Researcher: How does an antibody hold a surface where greasy phenylalanines and isoleucines lie among lysines, glutamates and exposed backbone? That is the problem at this site on a bacterial biotin/lipoyl-binding protein.

The target sequence is MPGFIRKVLVVNGQTVKKGDRLAVLEAMKMEHALTAPFDGIVKQVFFKEGDRVGQDEIIVKLEAEAKKTT

The starting Fv is VH: EVKLLESGPGLVAPSESLSITCTISGFSHTKYVVSWIRQPPGKGLEWLGVIYFEGYATFNSLFKSRLSITRDNSKSQVFLEMDSLQTDDTAMYYCAKNGDPPSFAYWGQGTSVTVSS VL: EIVMTQSPKFMSTSIGDRVNITCKATQNVERLVTWYQQKPGQSPQALIFLASRRVTGVPARFTGSGSGTDFTLTINNVKSEDLADYFCLQDYGSEDTFGSGTKLEIK

Structure prediction before any mutation:
Amino acid sequence: MPGFIRKVLVVNGQTVKKGDRLAVLEAMKMEHALTAPFDGIVKQVFFKEGDRVGQDEIIVKLEAEAKKTT
Amino acid sequence: EVKLLESGPGLVAPSESLSITCTISGFSHTKYVVSWIRQPPGKGLEWLGVIYFEGYATFNSLFKSRLSITRDNSKSQVFLEMDSLQTDDTAMYYCAKNGDPPSFAYWGQGTSVTVSS
Amino acid sequence: EIVMTQSPKFMSTSIGDRVNITCKATQNVERLVTWYQQKPGQSPQALIFLASRRVTGVPARFTGSGSGTDFTLTINNVKSEDLADYFCLQDYGSEDTFGSGTKLEIK
């Protein structure tokens, strides 16, 4: 079922850790948190509060940081 | 109004280095995500790399060995450096900033670079 | 590296026609494709993001479709102001890649 964006919790360029909440969606009167699947940096946020989104919509694109060895 | 302006040397001799500055101005409450893109005369667009606000960068693997992208956030500037230029590096060089959305929502006017003896 | 194979390279068309421009990715890029228009003497401007979503202000005659590896930009009812180069972009991977471009001329 399609839904809509309740909250956007990140901005372009923001560093995130695995598990960080990125957005909150509402579908069928239920809230769903979108969380970061890995540590990274927000490359692009595609939607804002109130936007309608489809099933399997990409809401935030992350860039995975390459592991840096000291 | 977000504006980007590229400033570069214009003419570069073969085997020399290129340095271009992108100055970003205008109202913004978000961190910058900025890419460098070039366009050889009469040809298509070629992505060179991206830099994120805190300095992490990724590059086109074809150019990675001779590219450096850095930024000075206190001056709202992003820098492109490229070594060992050849004549086929002649192009218009752009910086572009991601929007909310899309990617590359704001482009500079470009700066022309000619590699010639 | 993800290659975006764009076709046609060149198209000559008439006002009122429908035009299809395609991009094919060498691997699955989901819906992470953006289409750009570059009018003569100008910097590129975004038309479509996420394969099918129009950027605010873009005329409805521009539509995008596809996911995975095959993507199409469609221009319905072509107008004289649509004279431009058109490019797709994938930003699925850590390296962004543009298609080679399509030059659209109006007869």

Modeller: All structures and binding effects here are model predictions, and experiments might show something different. Numbering is sequential along each chain. H: and L: mark the antibody's heavy and light chains, and unprefixed residues are the target's. Each variant is compared with the reference, the best design so far.

Researcher: What does H:p.Phe53Met do in CDR-H2?

Modeller: It is computed to be favorable and becomes the reference. Neither side chain touches the target steadily, so the contacts leave the gain unexplained.

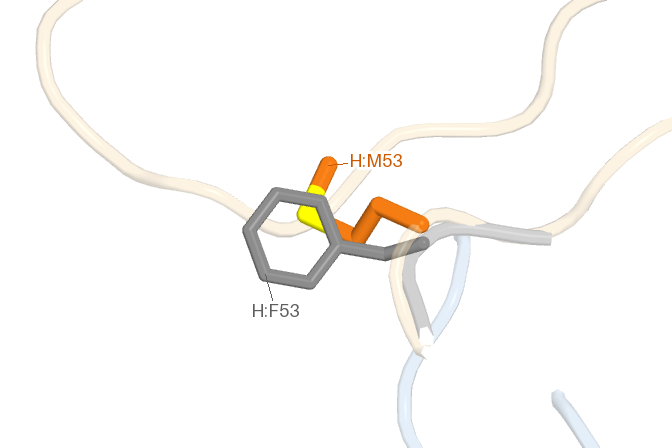
H:p.Phe53Met has no target residue near enough to draw; close-ups show old side chains gray, new ones orange and target residues blue. The close-ups each come from a single predicted structure, whose polar contacts are dashed; the text counts only contacts that most of the models share.

Researcher: And H:p.Ala57Thr, in the same loop?

Modeller: This is computed to be favorable and is carried forward. Alanine has no lasting contact, whereas threonine hydrogen-bonds to the backbone of Lys67 through both main chain and side chain. H:Tyr52 also gains Gly13 and Ala66, and H:Met53 reaches Gly13. The new bonds plausibly anchor the loop to the target's tail.

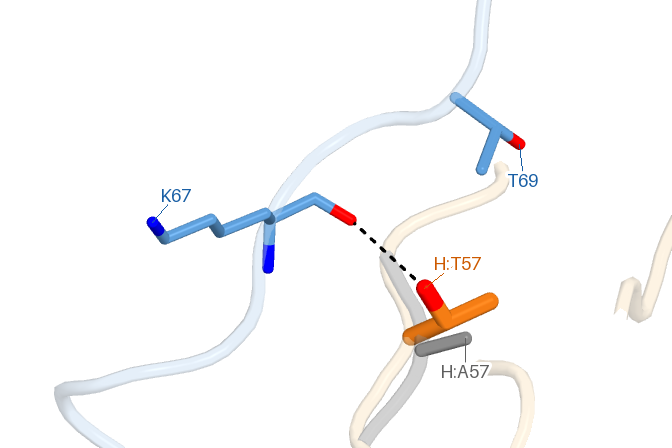
H:p.Ala57Thr with target Lys67 and Thr69.

Researcher: What about H:p.Thr58Ser + H:p.Asn98Ser, in CDR-H2 and CDR-H3?

Modeller: The pair is computed to be strongly unfavorable. H:Thr58 rests against Glu63 and Ala66, which serine, a methyl group smaller, no longer holds. H:Asn98 hydrogen-bonds to Gln44 and the Lys43 backbone, while serine only grazes Asn12 and Gln44. Either shortening could be responsible.

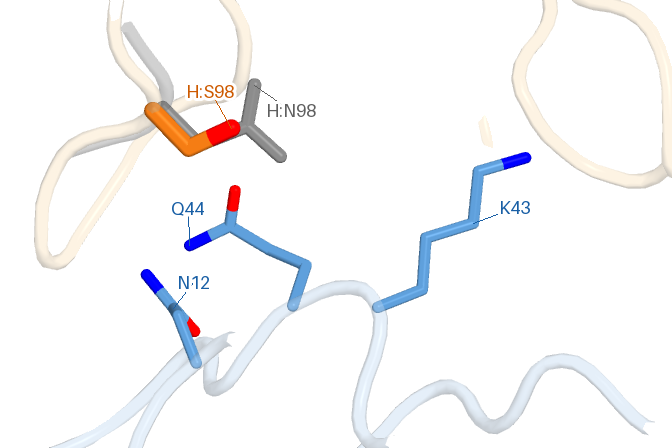
H:p.Asn98Ser with target Asn12, Lys43 and Gln44.

Researcher: How does H:p.Tyr52Trp fare in CDR-H2?

Modeller: It is computed to be very unfavorable. Tyrosine nestles among Gly13, Ile41, Lys43, Glu63 and Ala66. Tryptophan yields no reliable pose, so a poor fit for its larger ring is only an inference.

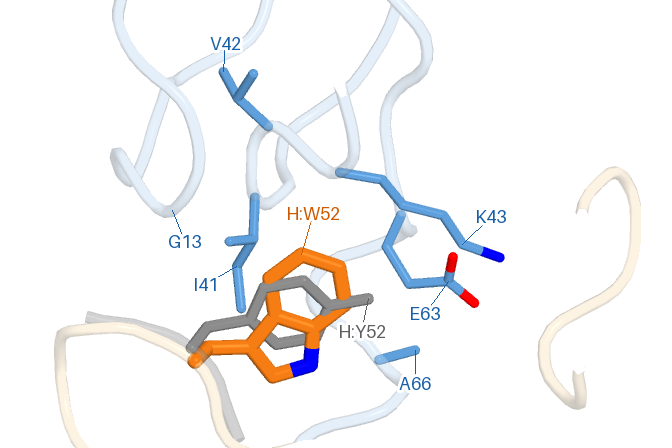
H:p.Tyr52Trp with target Gly13, Ile41, Lys43, Glu63 and Ala66.

Researcher: And nearby H:p.Tyr56Glu?

Modeller: This is computed to be strongly unfavorable. The ring covers Ile41, Ala66, Lys67 and Lys68, but glutamate keeps only Ile41 and Lys68, and H:Tyr52 loses packing too. Despite the lysines, broad aromatic surface seems more useful here than negative charge.

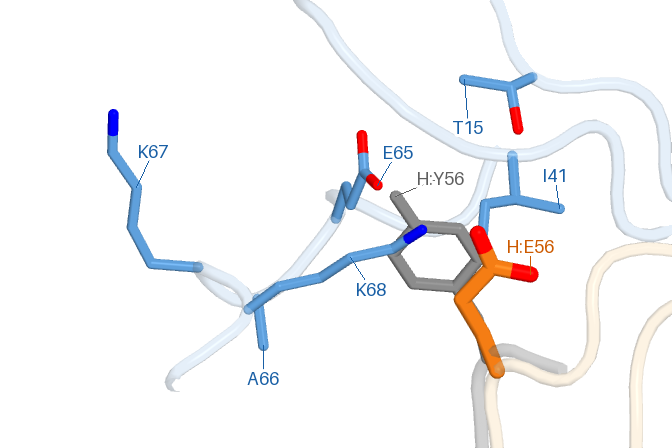
H:p.Tyr56Glu with target Ile41, Ala66, Lys67 and Lys68.

Researcher: What happens with L:p.Tyr92Met in CDR-L3?

Modeller: It is computed to be neutral, so tyrosine stays. Both residues hydrogen-bond to Lys61 through their backbone, which probably explains why the side chain matters little.

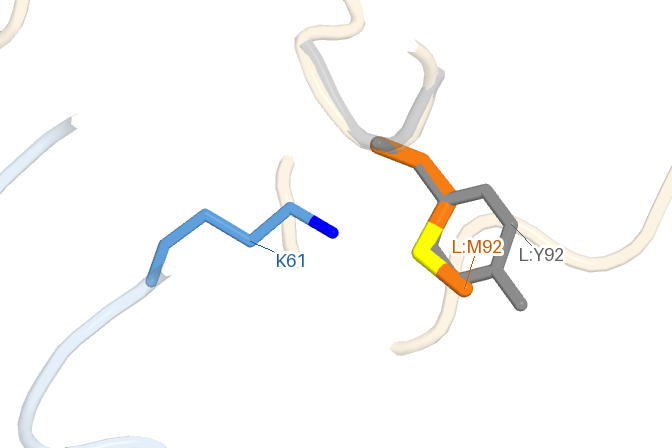
L:p.Tyr92Met with target Lys61.

Researcher: And L:p.Leu50Phe in CDR-L2?

Modeller: That replacement is computed to be unfavorable. Leucine fits against Phe46, Phe47 and Ile58, while phenylalanine trades Ile58 for Glu57. Some contacts appear elsewhere, but H:Tyr52 loses Lys43 and Glu63, suggesting that the ring shifts how the antibody sits.

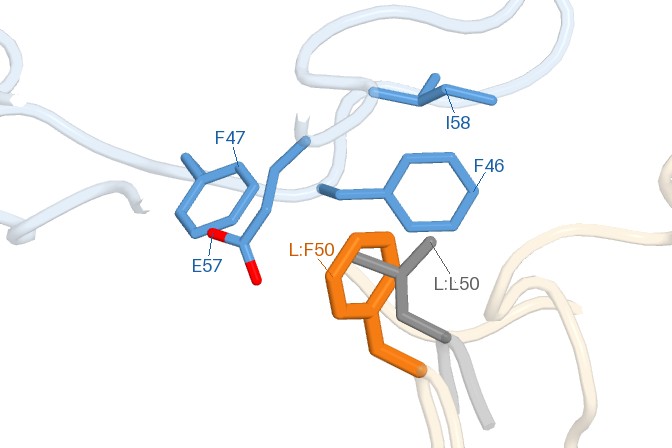
L:p.Leu50Phe with target Phe46, Phe47, Glu57 and Ile58.

Researcher: What of H:p.Glu54Ile in CDR-H2?

Modeller: It is computed to be unfavorable. Glutamate merely brushes Thr15 and Lys68. Isoleucine finds Ile41, but H:Tyr52 loses Gly13 and Ala66, and H:Met53 loses Gln14. The hydrophobic contact apparently comes at its neighbors' expense.

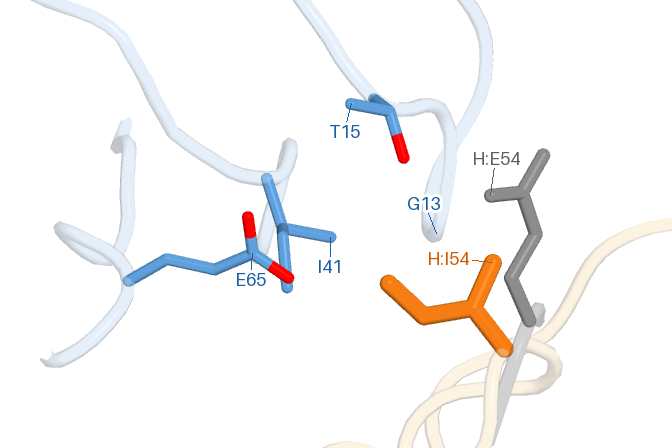
H:p.Glu54Ile with target Gly13, Thr15, Ile41 and Glu65.

Researcher: How about H:p.Met53Leu + L:p.Asp91Leu, in CDR-H2 and CDR-L3?

Modeller: Together they are computed to be favorable, and both enter the reference. H:Leu53 keeps methionine's contact with Gly13 but drops Gln14. L:Leu91 retains aspartate's backbone hydrogen bond to Lys43 and adds packing on Phe46. Leucine should suit that ring better than a carboxylate does, although neither replacement can be credited alone.

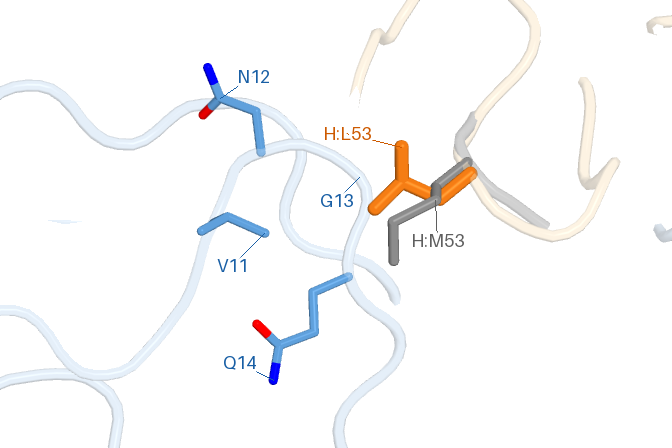
H:p.Met53Leu with target Val11, Asn12, Gly13 and Gln14.

Researcher: What does H:p.Ser103Thr do in CDR-H3?

Modeller: Its effect is computed to be negligible, and serine stays. A backbone hydrogen bond to Gln44 gives way to packing on the same residue, perhaps an even exchange.

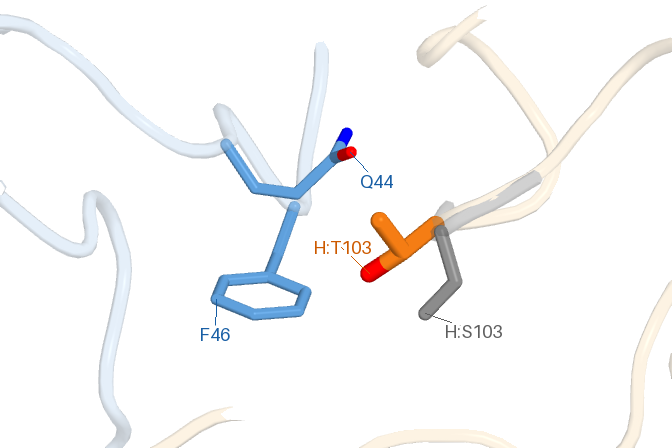
H:p.Ser103Thr with target Gln44 and Phe46.

Researcher: And L:p.Leu32Phe in CDR-L1?

Modeller: This is computed to be unfavorable. Both side chains contact Phe46, Ile58 and Lys61. L:Arg31 gains contacts, but H:Thr58 loses its packing and H:Ser103 its bond to Gln44. The added bulk may push the heavy chain out of position.

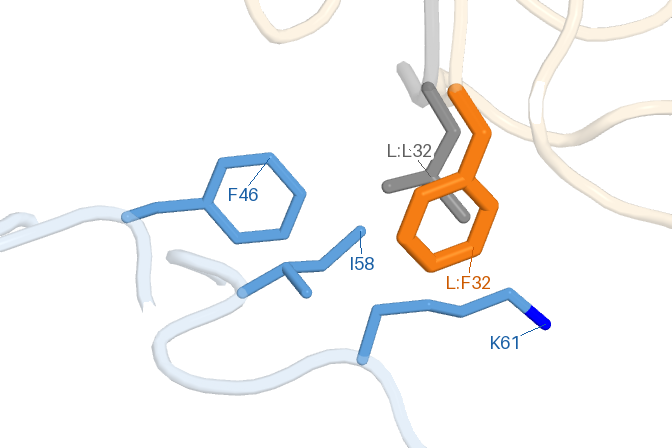
L:p.Leu32Phe with target Phe46, Ile58 and Lys61.

Researcher: What about H:p.Asp100Tyr in CDR-H3?

Modeller: It is computed to be neutral and is not kept. Aspartate has no steady partner in the reference, while tyrosine lies against Phe46, Phe47 and Lys48 and hydrogen-bonds to Asp51. Why these additions bring no gain is unclear.

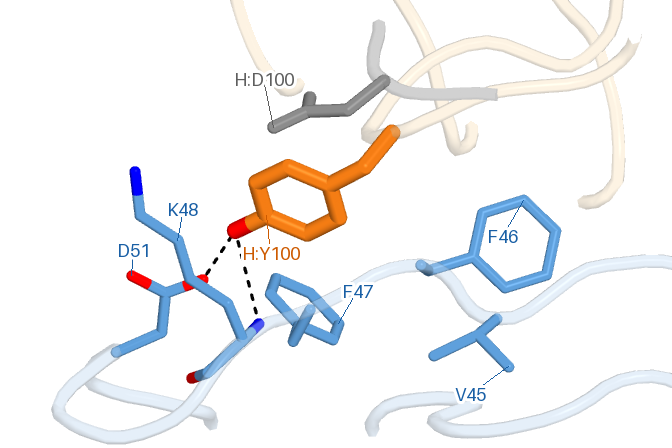
H:p.Asp100Tyr with target Phe46, Phe47, Lys48 and Asp51.

Researcher: How does L:p.Leu32Trp compare?

Modeller: Tryptophan is computed to be strongly unfavorable. It meets the same Phe46, Ile58 and Lys61 as leucine, yet H:Thr57 loses its bonds to Lys67 and H:Tyr52 loses Ala66. The penalty grows from phenylalanine to tryptophan, consistent with limited room.

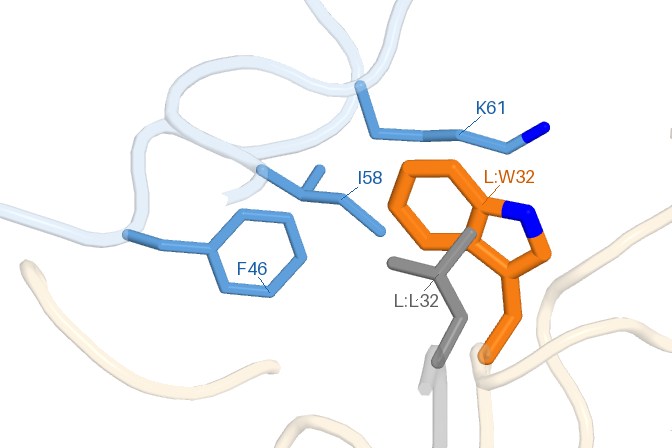
L:p.Leu32Trp with target Phe46, Ile58 and Lys61.

Researcher: And H:p.Tyr52Arg?

Modeller: It is computed to be unfavorable. Arginine keeps Ile41 and forms a salt bridge with Glu63, but gives up Gly13 and Ala66. H:Thr58 and L:Ser94 also lose their hold on Glu63. Since tryptophan fares poorly too, tyrosine's particular shape seems to matter.

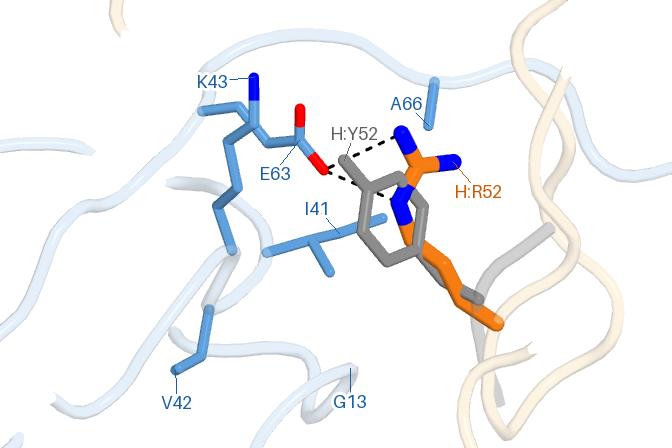
H:p.Tyr52Arg with target Gly13, Ile41, Glu63 and Ala66.

Researcher: What follows from H:p.Val33Lys + H:p.Gly99Lys, in CDR-H1 and CDR-H3?

Modeller: The combination is computed to be very unfavorable. H:Lys33 exchanges valine's packing on Asn12 for hydrogen bonds to Gln44 and the Lys43 backbone. H:Lys99 loses glycine's backbone bond to Gln44 and finds no steady partner. Both CDR-H2 tyrosines lose Ala66. Bulk or positive charge near Lys43 could be responsible, from either replacement.

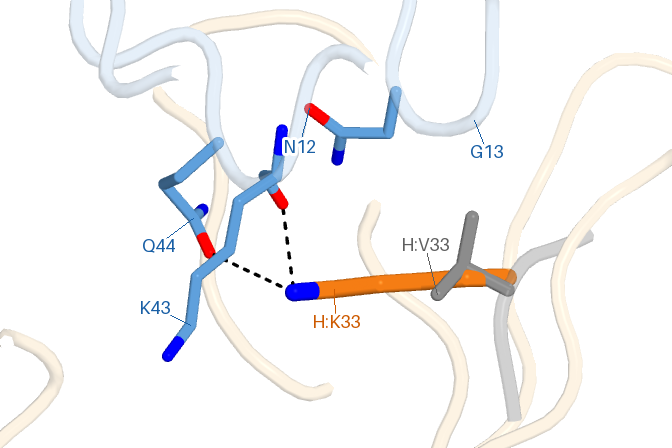
H:p.Val33Lys with target Asn12, Gly13, Lys43 and Gln44.

Researcher: And L:p.Asp96Ile in CDR-L3?

Modeller: That is computed to be unfavorable. The salt bridge with Lys43 becomes simple packing, and both CDR-H2 tyrosines shed contacts. Isoleucine cannot balance the lysine's charge, which likely accounts for the loss.

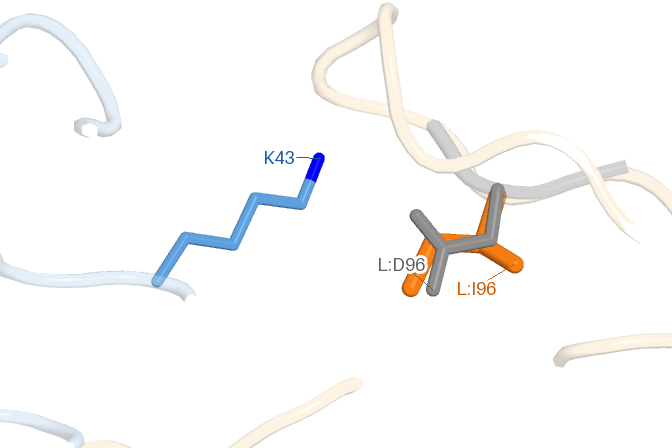
L:p.Asp96Ile with target Lys43.

Researcher: What about L:p.Arg53Ile in CDR-L2?

Modeller: Isoleucine here is computed to be unfavorable. Arginine lies on Phe47, hydrogen-bonds to the Arg52 backbone and pairs with Glu57. Only the Phe47 packing survives, so the charged tip appears to matter.

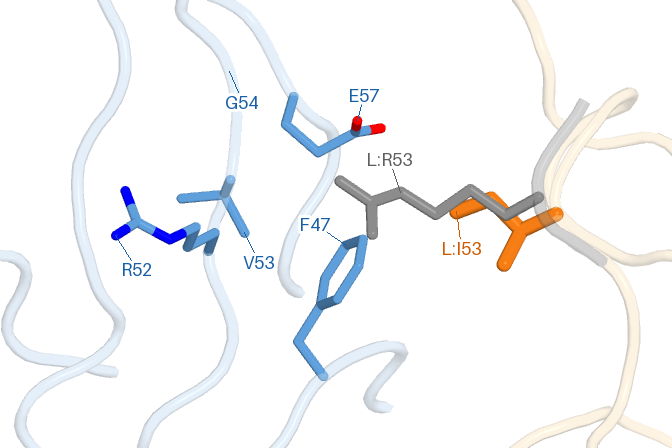
L:p.Arg53Ile with target Phe47, Arg52 and Glu57.

Researcher: And H:p.Pro102Phe in CDR-H3?

Modeller: It is computed to be unfavorable. Proline sits against Gln44 and Phe46, whereas phenylalanine hardly reaches Gln44, and CDR-H2 loses contacts with Ala66 and Lys67. Proline's compact, rigid ring may help shape the loop.

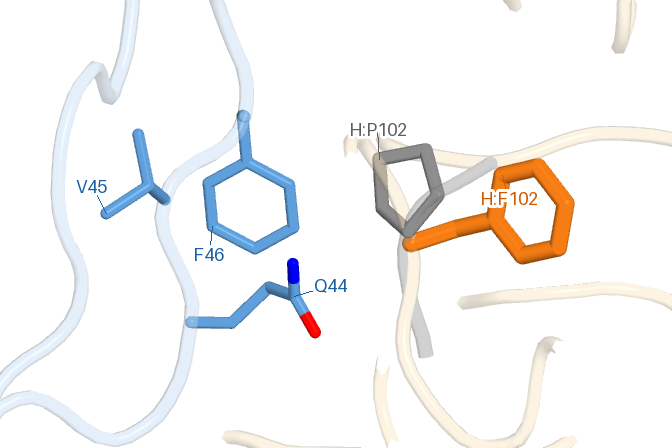
H:p.Pro102Phe with target Gln44, Val45 and Phe46.

Researcher: Which design comes out best overall?

Modeller: The one carrying H:p.Phe53Leu + H:p.Ala57Thr + L:p.Asp91Leu. Against the start it is computed to be strongly favorable, with a confidently predicted interface.

Its sequence is VH: EVKLLESGPGLVAPSESLSITCTISGFSHTKYVVSWIRQPPGKGLEWLGVIYLEGYTTFNSLFKSRLSITRDNSKSQVFLEMDSLQTDDTAMYYCAKNGDPPSFAYWGQGTSVTVSS VL: EIVMTQSPKFMSTSIGDRVNITCKATQNVERLVTWYQQKPGQSPQALIFLASRRVTGVPARFTGSGSGTDFTLTINNVKSEDLADYFCLQLYGSEDTFGSGTKLEIK

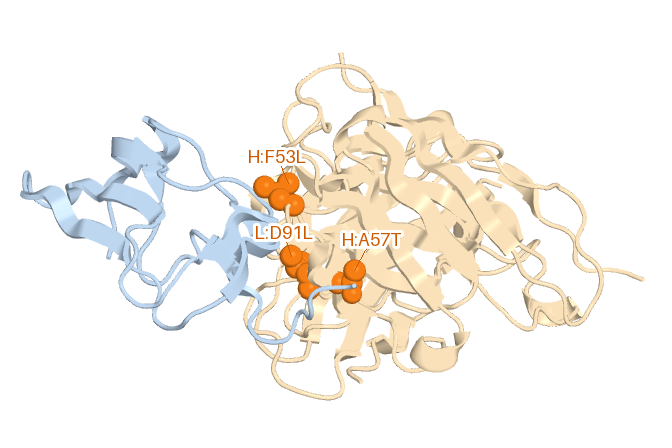
The whole final complex, with the target pale blue, the binder pale orange and side chains that differ from the start as orange spheres.

Researcher: So what does this target want from a binder?

Modeller: The predictions favor compact hydrophobic side chains around Phe46: L:Leu32, L:Leu50 and H:Pro102, joined by L:Leu91, whose benefit is seen only in a pair. Around Ile41 and Ala66 they favor the rings of H:Tyr52 and H:Tyr56, with H:Thr57 bonding to the Lys67 backbone. They also favor complementary charges, L:Asp96 for Lys43 and L:Arg53 for Glu57.

They argue against putting aromatics in place of L:Leu32, L:Leu50 or H:Pro102, making either salt-bridge partner hydrophobic, or placing isoleucine at H:54. The paired serines at H:58 and H:98 and paired lysines at H:33 and H:99 are also best avoided. L:92, H:100 and H:103 tolerate the replacements tried. Throughout, the predictions favor new contacts that leave the existing fit intact, especially that of CDR-H2.